Biochemist: The site on the bacterial protein FliW mixes greasy side chains with polar loops and arginines. How does a small helical binder cover the first without stranding the charges and hydrogen-bonding groups of the rest?

The target is: MSWTSLTGGGRKNSRAGSPATVLPEAEDVEAATQRHAIVSTTRFGDLEIDQERVITMTAPFWGFPGSTRFFLQSHSGNSPLMWLQSIDDPALAFVVVPPAVIDREFKPPITGPVRKELGIDRDGDLDVLVILTVPAGRPREMTANLLAPVVINVRKRLAKQVLLDPVQYDPCWPVFG

The starting minibinder, 71 residues long, is: MASIKEQRVLLMRDILKYHLEEVKDNSGKYSAAAKKDQLEIYEEMAKDFKKKGADEEEIQEILKKMKEYLK

The two are predicted to dock like this:
């Protein structure tokens, strides 16, 4: 990518016209444009979302190829229960939690290839969430998908749903049992 | 920095809040028998959560709101 055409600014790069760094004004305009994005959601209405909170999927969730941009919305300020809300589809959100509140022993191996794909250079970059399934009309039968956690680089805001070993990890782990 | 035990307590409360919103959105479609069955389930969940350390006042407030939609 060579550059984006944007309004002027004082941060021109004198490099020999190589790609994205010729346009310092692009970063300023992009930051201002992306600092407050209005996202429509079925559950929460219109929300102002700081662009730094946007999480980009390096591969789409299975069954949802058109949704690659998400953000986390907490149920309350201290709550481990969150919505992973699609920016691309107002009606799509996953209910997620940190796995430790479900199973303290859940410490999935995150492989070198996954770490490279997500740009995870240090352990502090790595976070893991698991998706909850709530059966209609049977709230006590809520399960966590420990087979396919969402692995996140929190610094770069990249994420991927990773399939683990189905012999070892349960896609329907009981939340209450 | 909340402990895992504290986070699990908050999870229980917020799972009930999640279900309150589902009840608000869908209870108009329930039969009277289904409303009664749902309320019994949530009352049992609330009792269990309180035994496990959830804040009684918060849980009861959520349950009161559910009862308005499921009565």
């Amino acid at each position: 990518m060579s550059w984006t055409s944007l309004t002027g600014g004082g941060r021109k790069n004198s490099r020999a016209g190589s790609p994205a760094t010729v346009l310092p004004e692009a970063e300023d305009v992009e930051a201002a444009t992306q600092r407050h994005a209005i996202v429509s959601t079925t559950r929460f209405g219109d929300l102002e979302i700081d662009q730094e909170r946007v999480i980009t999927m390096t591969a789409p969730f299975w069954g949802f190829p058109g949704s690659t941009r998400f953000f986390l919305q907490s149920h309350s300020g201290n709550s481990p229960l969150m919505w992973l809300q699609s920016i691309d589809d107002p009606a799509l959100a996953f209910v997620v939690v940190p796995p430790a509140v479900i199973d303290r022993e859940f410490k999935p191996p995150i492989t070198g290839p996954v770490r490279k794909e997500l740009g995870i250079d240090r352990d502090g970059d790595l976070d893991v969430l698991v998706i909850l399934t709530v059966p209609a009309g049977r709230p006590r039968e809520m399960t966590a998908n420990l087979l396919a956690p969402v692995v996140i680089n929190v610094r770069k805001r990249l994420a991927k749903q990773v399939l683990l070993d189905p012999v070892q990890y349960d896609p329907c782990w009981p939340v209450f049992g | 920095m909340a402990s895992i035990k504290e986070q699990r307590v908050l999870l229980m409360r917020d799972i009930l809040k999640y279900h309150l919103e589902e009840v608000k959105d869908n209870s108009g479609k329930y039969s009277a028998a289904a409303k009664k069955d749902q309320l019994e389930i949530y009352e049992e969940m609330a009792k269990d959560f309180k035994k496990k350390g959830a804040d009684e006042e918060e849980i009861q407030e959520i349950l009161k709101k559910m009862k308005e939609y499921l009565k």

Structural biologist: Its first helix runs from target V101 past L81 to W83, and its second lies against target P139, R140 and F176. Every structure and outcome here is computed, and no binding has been measured.

Biochemist: Each step modifies the working design, the best so far. What does the replacement H19F do?

Structural biologist: Computed binding goes up, and F19 is kept. In the binder's first helix, histidine touches only target P139, whereas phenylalanine also reaches V134 and M142. A nonpolar ring probably suits that greasy patch better.

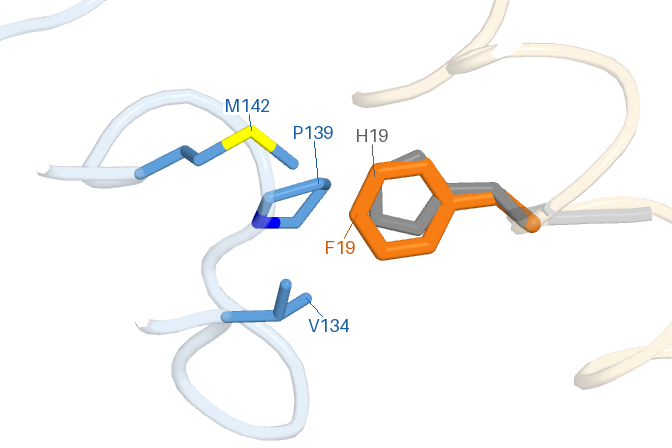
H19F beside V134, P139 and M142, with the old side chain gray, the new one orange and target residues blue, as in all close-ups. Here and below, any dashes link polar atoms that lie close in one sampled model; the text follows the consensus of the predictions, so the two can differ.

Biochemist: And Q7F, earlier in that helix?

Structural biologist: It comes out behind in the prediction, so glutamine stays. Both side chains lie against target V101, and the ring adds P80. The contacts don't explain the loss.

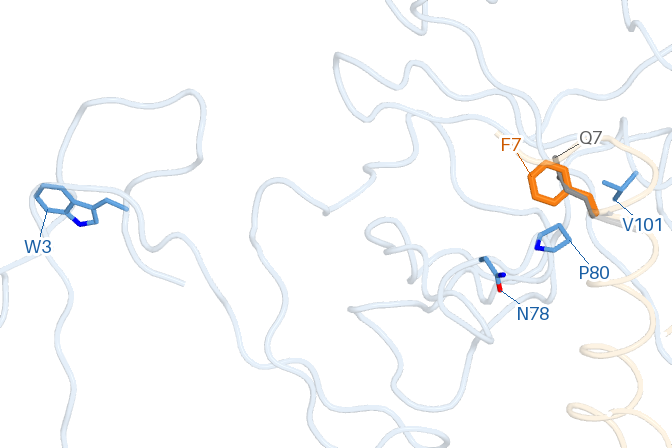
Q7F with target N78, P80 and V101.

Biochemist: What about I15L?

Structural biologist: That is predicted to improve binding and joins the working design. Leucine keeps isoleucine's contacts with target M142 and F176 and adds L81, though binder Y18 loses touch with target V134. Moving the branch away from the backbone may give a better fit, and leucine also favors helices.

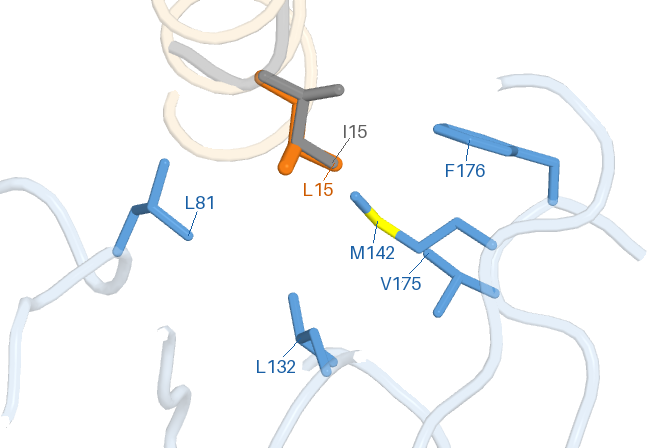
I15L among target L81, M142 and F176.

Biochemist: How does L11R/Q38E/K52Y fare?

Structural biologist: It scores far below the working design, with no reliable placement on the target. Binder L11 normally covers target L81 and V101, Q38 hydrogen-bonds to the backbone of target G137, and K52 has no steady partner. Burying arginine among nonpolar groups is a likely cost, but the replacements aren't separated.

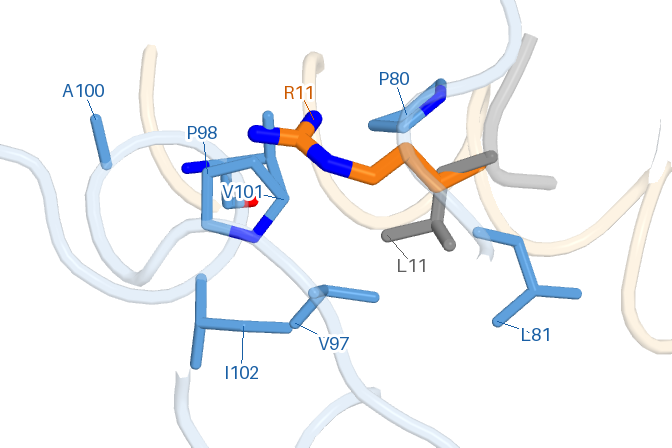
L11R laid onto the earlier pose, near target L81, V97 and V101.

Biochemist: What happens with D48E, in the second helix?

Structural biologist: Computed binding holds level, so it isn't adopted. Aspartate has no steady contact, while the longer glutamate forms a salt bridge with target R140. Water may compete too well for that pair to add much.

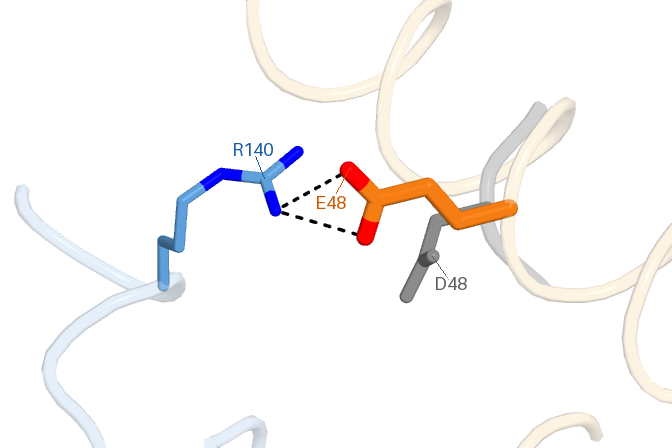
D48E and target R140.

Biochemist: Back at binder position 19, what does F19Q do?

Structural biologist: Computed binding goes down sharply. Phenylalanine by now touches target V134, P139, M142 and F176, but glutamine retains only P139, and binder Q38 loses its hydrogen bond. Together with the histidine result, this suggests the patch prefers a large nonpolar group.

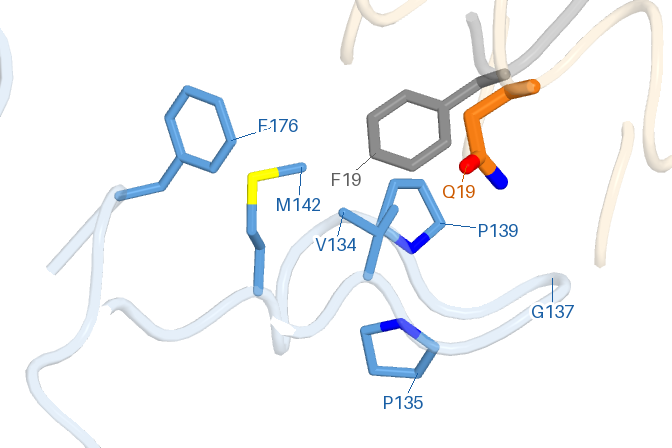
F19Q with target V134, P139, M142 and F176.

Biochemist: And R8Q/E57A/M66I?

Structural biologist: The prediction is essentially unchanged, and so the working design stays. Glutamine preserves arginine's hydrogen bond to the backbone of target V101 and removes a positive charge near target R104. Binder D48 also pairs with target R140. Positions 57 and 66, in the third helix, stay clear of the target.

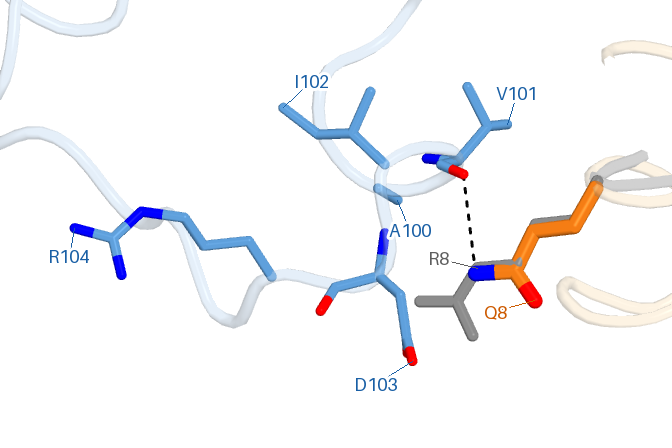
R8Q near target V101 and R104.

Biochemist: Where does L10I/E22M/N26T land?

Structural biologist: It comes out ahead in the prediction, and all three carry forward. Binder position 10 shifts from target N78 to S79 and P80. Position 22 trades a marginal contact with target R43 for methionine against V134, while 26 makes no steady contact either way. Extra nonpolar coverage may help, though no single replacement can be credited.

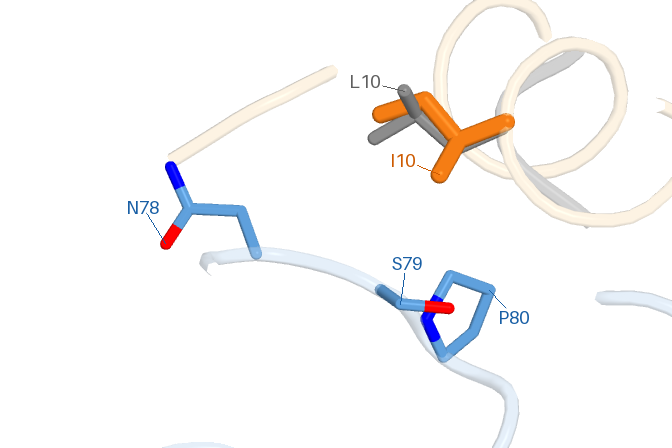
L10I beside target N78, S79 and P80.

Biochemist: What about I4N/L11V/Y18E?

Structural biologist: It is predicted to impair binding severely, and no dependable complex emerges. Binder I4 only grazes target A100, but L11 covers P80, L81 and V101, and Y18 rests against W83 and V95. Shortening the leucine and putting a charge in place of the ring could each be costly.

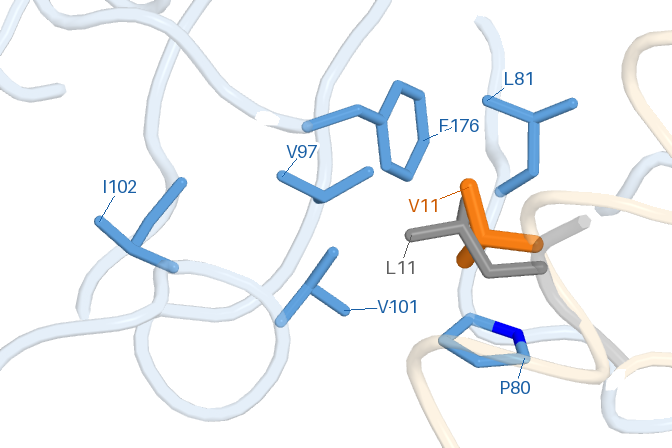
L11V with target P80, L81 and V101.

Biochemist: And M45D alone?

Structural biologist: Computed binding drops steeply, leaving the binder's position uncertain. From the second helix, methionine spans target P139, R140 and F176. Aspartate might seem a partner for that arginine, but it is short and charged, and presumably cannot replace the nonpolar surface.

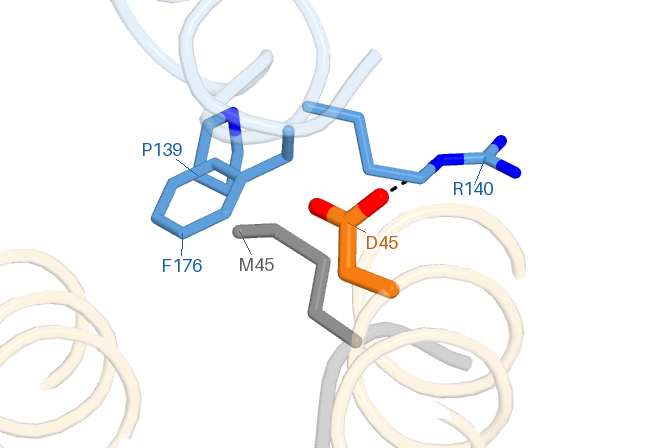
M45D with target P139, R140 and F176.

Biochemist: How about Q7N/E44N/M45E?

Structural biologist: That scores far below the working design, again without a trustworthy pose. Binder Q7 ordinarily contacts target V101, and E44 just brushes R140. Losing M45 to another acid fits the previous step, although the other replacements may contribute.

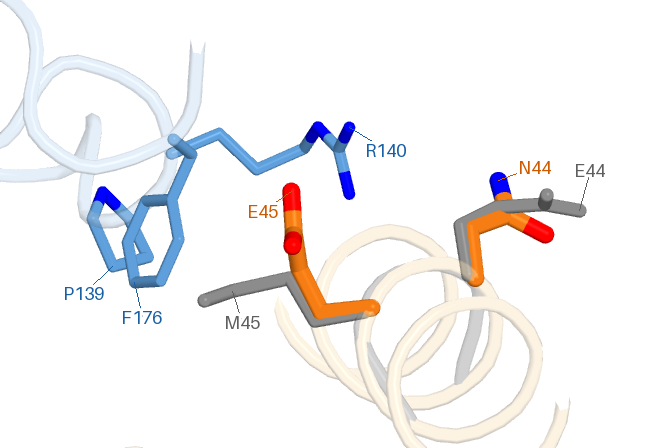
M45E and E44N laid onto the earlier pose, by target P139, R140 and F176.

Biochemist: What does K17E/S27A/K47E give?

Structural biologist: Computed binding goes up, and this becomes the working design. Lysine merely lies against target H75, whereas glutamate also hydrogen-bonds to it. Binder Y18 gains contact with target R43, while binder R13 and D14 lose hydrogen bonds to target S76. Positions 27 and 47 have no steady partners. The new bond is a plausible cause, but it isn't isolated.

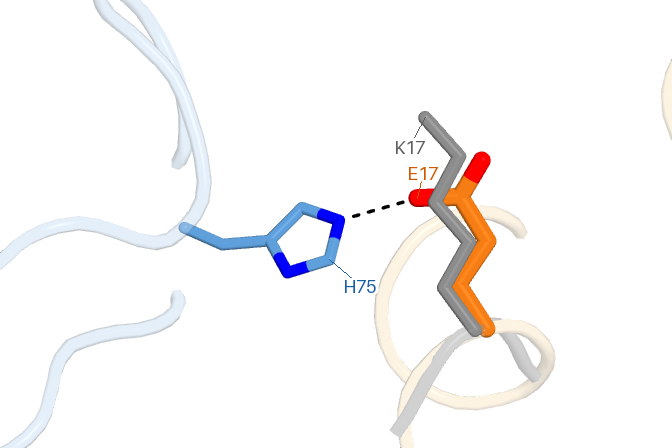
K17E and target H75.

Biochemist: And I4L, near the binder's N terminus?

Structural biologist: It ties in the prediction, so isoleucine remains. Leucine adds target A100 and V101 to the existing R104 contact, but extra coverage at this edge apparently matters little.

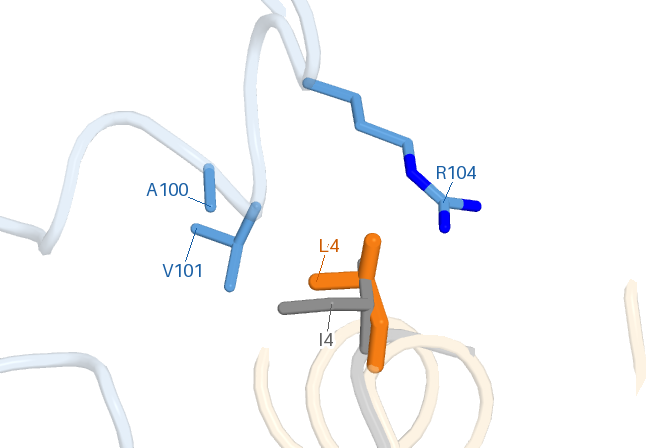
I4L with target A100, V101 and R104.

Biochemist: What about R8Q by itself?

Structural biologist: Computed binding hardly moves, and arginine stays. It hydrogen-bonds to the backbone of target A100 and V101, while glutamine keeps only the V101 bond. The positive charge seems dispensable.

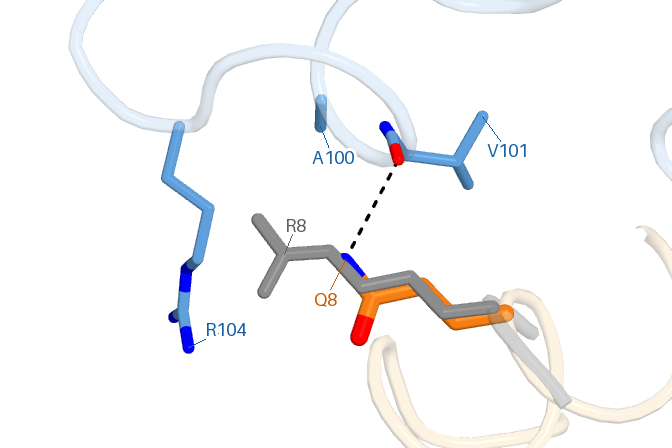
R8Q with target A100, V101 and R104.

Biochemist: How does R13P do?

Structural biologist: It falls far behind in the prediction, with no convincing docked arrangement. Binder R13 only skims target S76, so that contact is an unlikely explanation. Proline lacks the backbone NH a helix needs, and probably distorts the main binding helix.

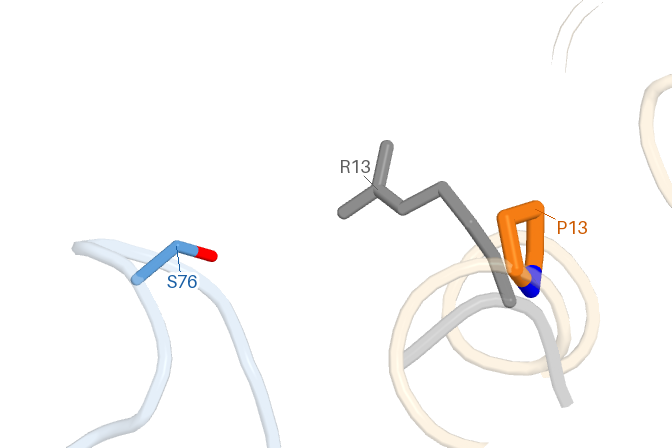
R13P laid onto the earlier pose, near target S76.

Biochemist: And Y18A?

Structural biologist: Computed binding goes down a long way. Tyrosine sits among target R43, W83, V95 and M142, but alanine loses them all and meets target W3 instead. Binder F19 also lets go of target F176, and M22 of V134, suggesting that the ring helps seat the whole helix.

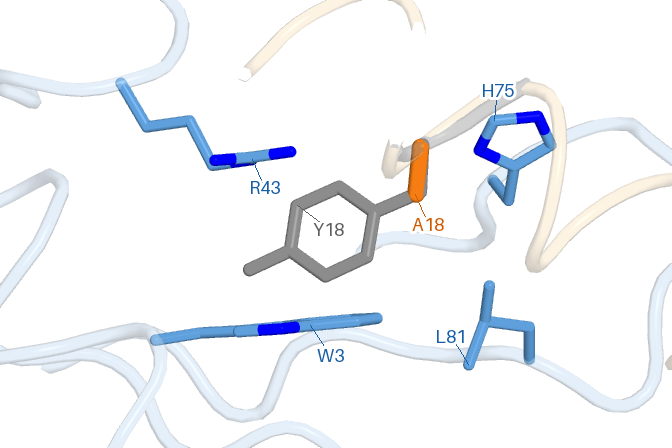
Y18A, with the old binder laid onto the new pose, near target W3, R43, H75 and L81.

Biochemist: What comes of D14W/E21D/Y42F?

Structural biologist: It is predicted to impair binding greatly, and the complex cannot be placed with confidence. Binder D14 normally hydrogen-bonds to target H75 and S79, E21 forms a salt bridge with R43, and Y42 lies against P139. Tryptophan could crowd that polar loop and a shorter acid could miss the arginine, but their effects can't be told apart.

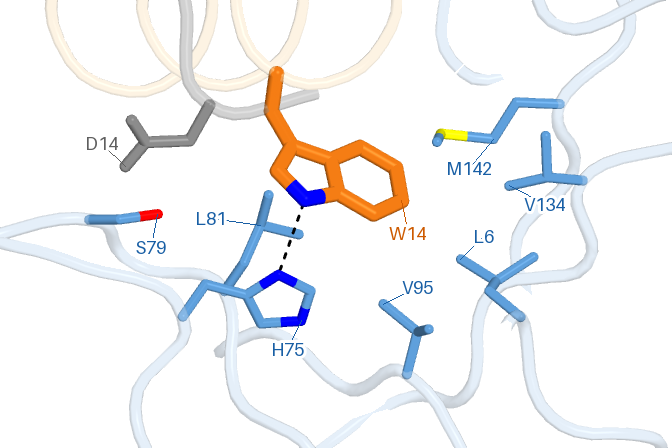
D14W with target H75, S79 and L81.

Biochemist: And I4L/M12R/Y30F?

Structural biologist: It scores about level with the working design and is set aside. Leucine again adds target A100 and V101. Binder position 12 has no steady contact before or after, and position 30, in a loop, gives up only a faint touch on target G137.

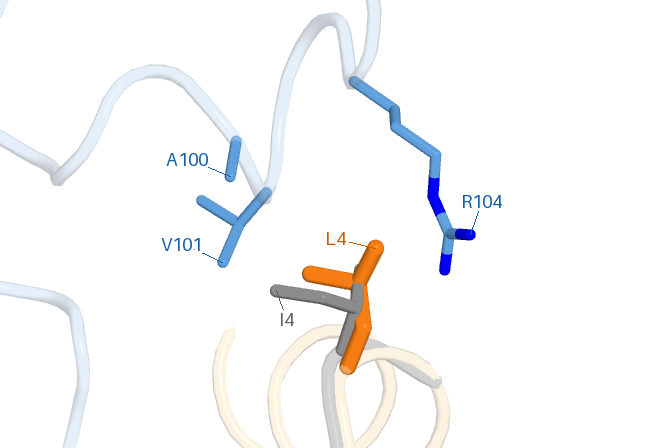
I4L beside target A100, V101 and R104.

Biochemist: Which design is best overall?

Structural biologist: The one carrying L10I/I15L/K17E/H19F/E22M/N26T/S27A/K47E. It scores far above the start, with a confidently predicted interface.

Its sequence is: MASIKEQRVILMRDLLEYFLEMVKDTAGKYSAAAKKDQLEIYEEMAEDFKKKGADEEEIQEILKKMKEYLK

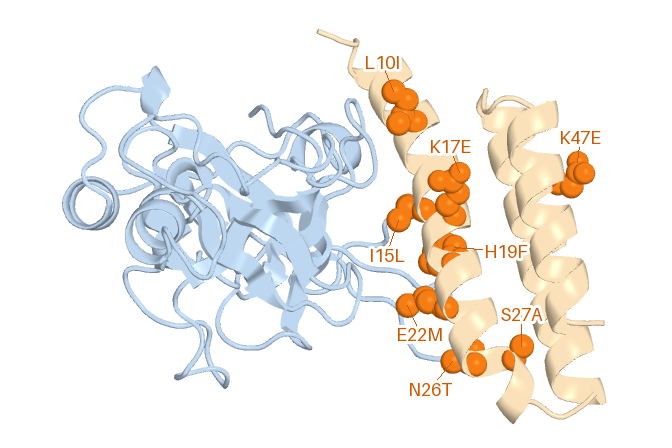
The final complex, with the target pale blue, the binder pale orange and side chains that differ from the start as orange spheres.

Biochemist: So what does this target want from a binder?

Structural biologist: The predictions favor an unbroken first helix with a nonpolar core: binder L15 against target L81, M142 and F176, Y18 against W83 and V95, and F19 against V134 and P139. From the second helix, they favor a long nonpolar side chain, M45, across target P139 and F176.

Support for the rest comes only from combined replacements. It points to nonpolar binder L11, I10 and M22, and to acids at the polar border: D14 and E17 by target H75, and E21 by R43.

Binder positions 4, 8 and 48 tolerate the alternatives tried, without predicted gain. The predictions argue against polar or small residues in the core, an acid at 45, phenylalanine at 7 and proline within the first helix.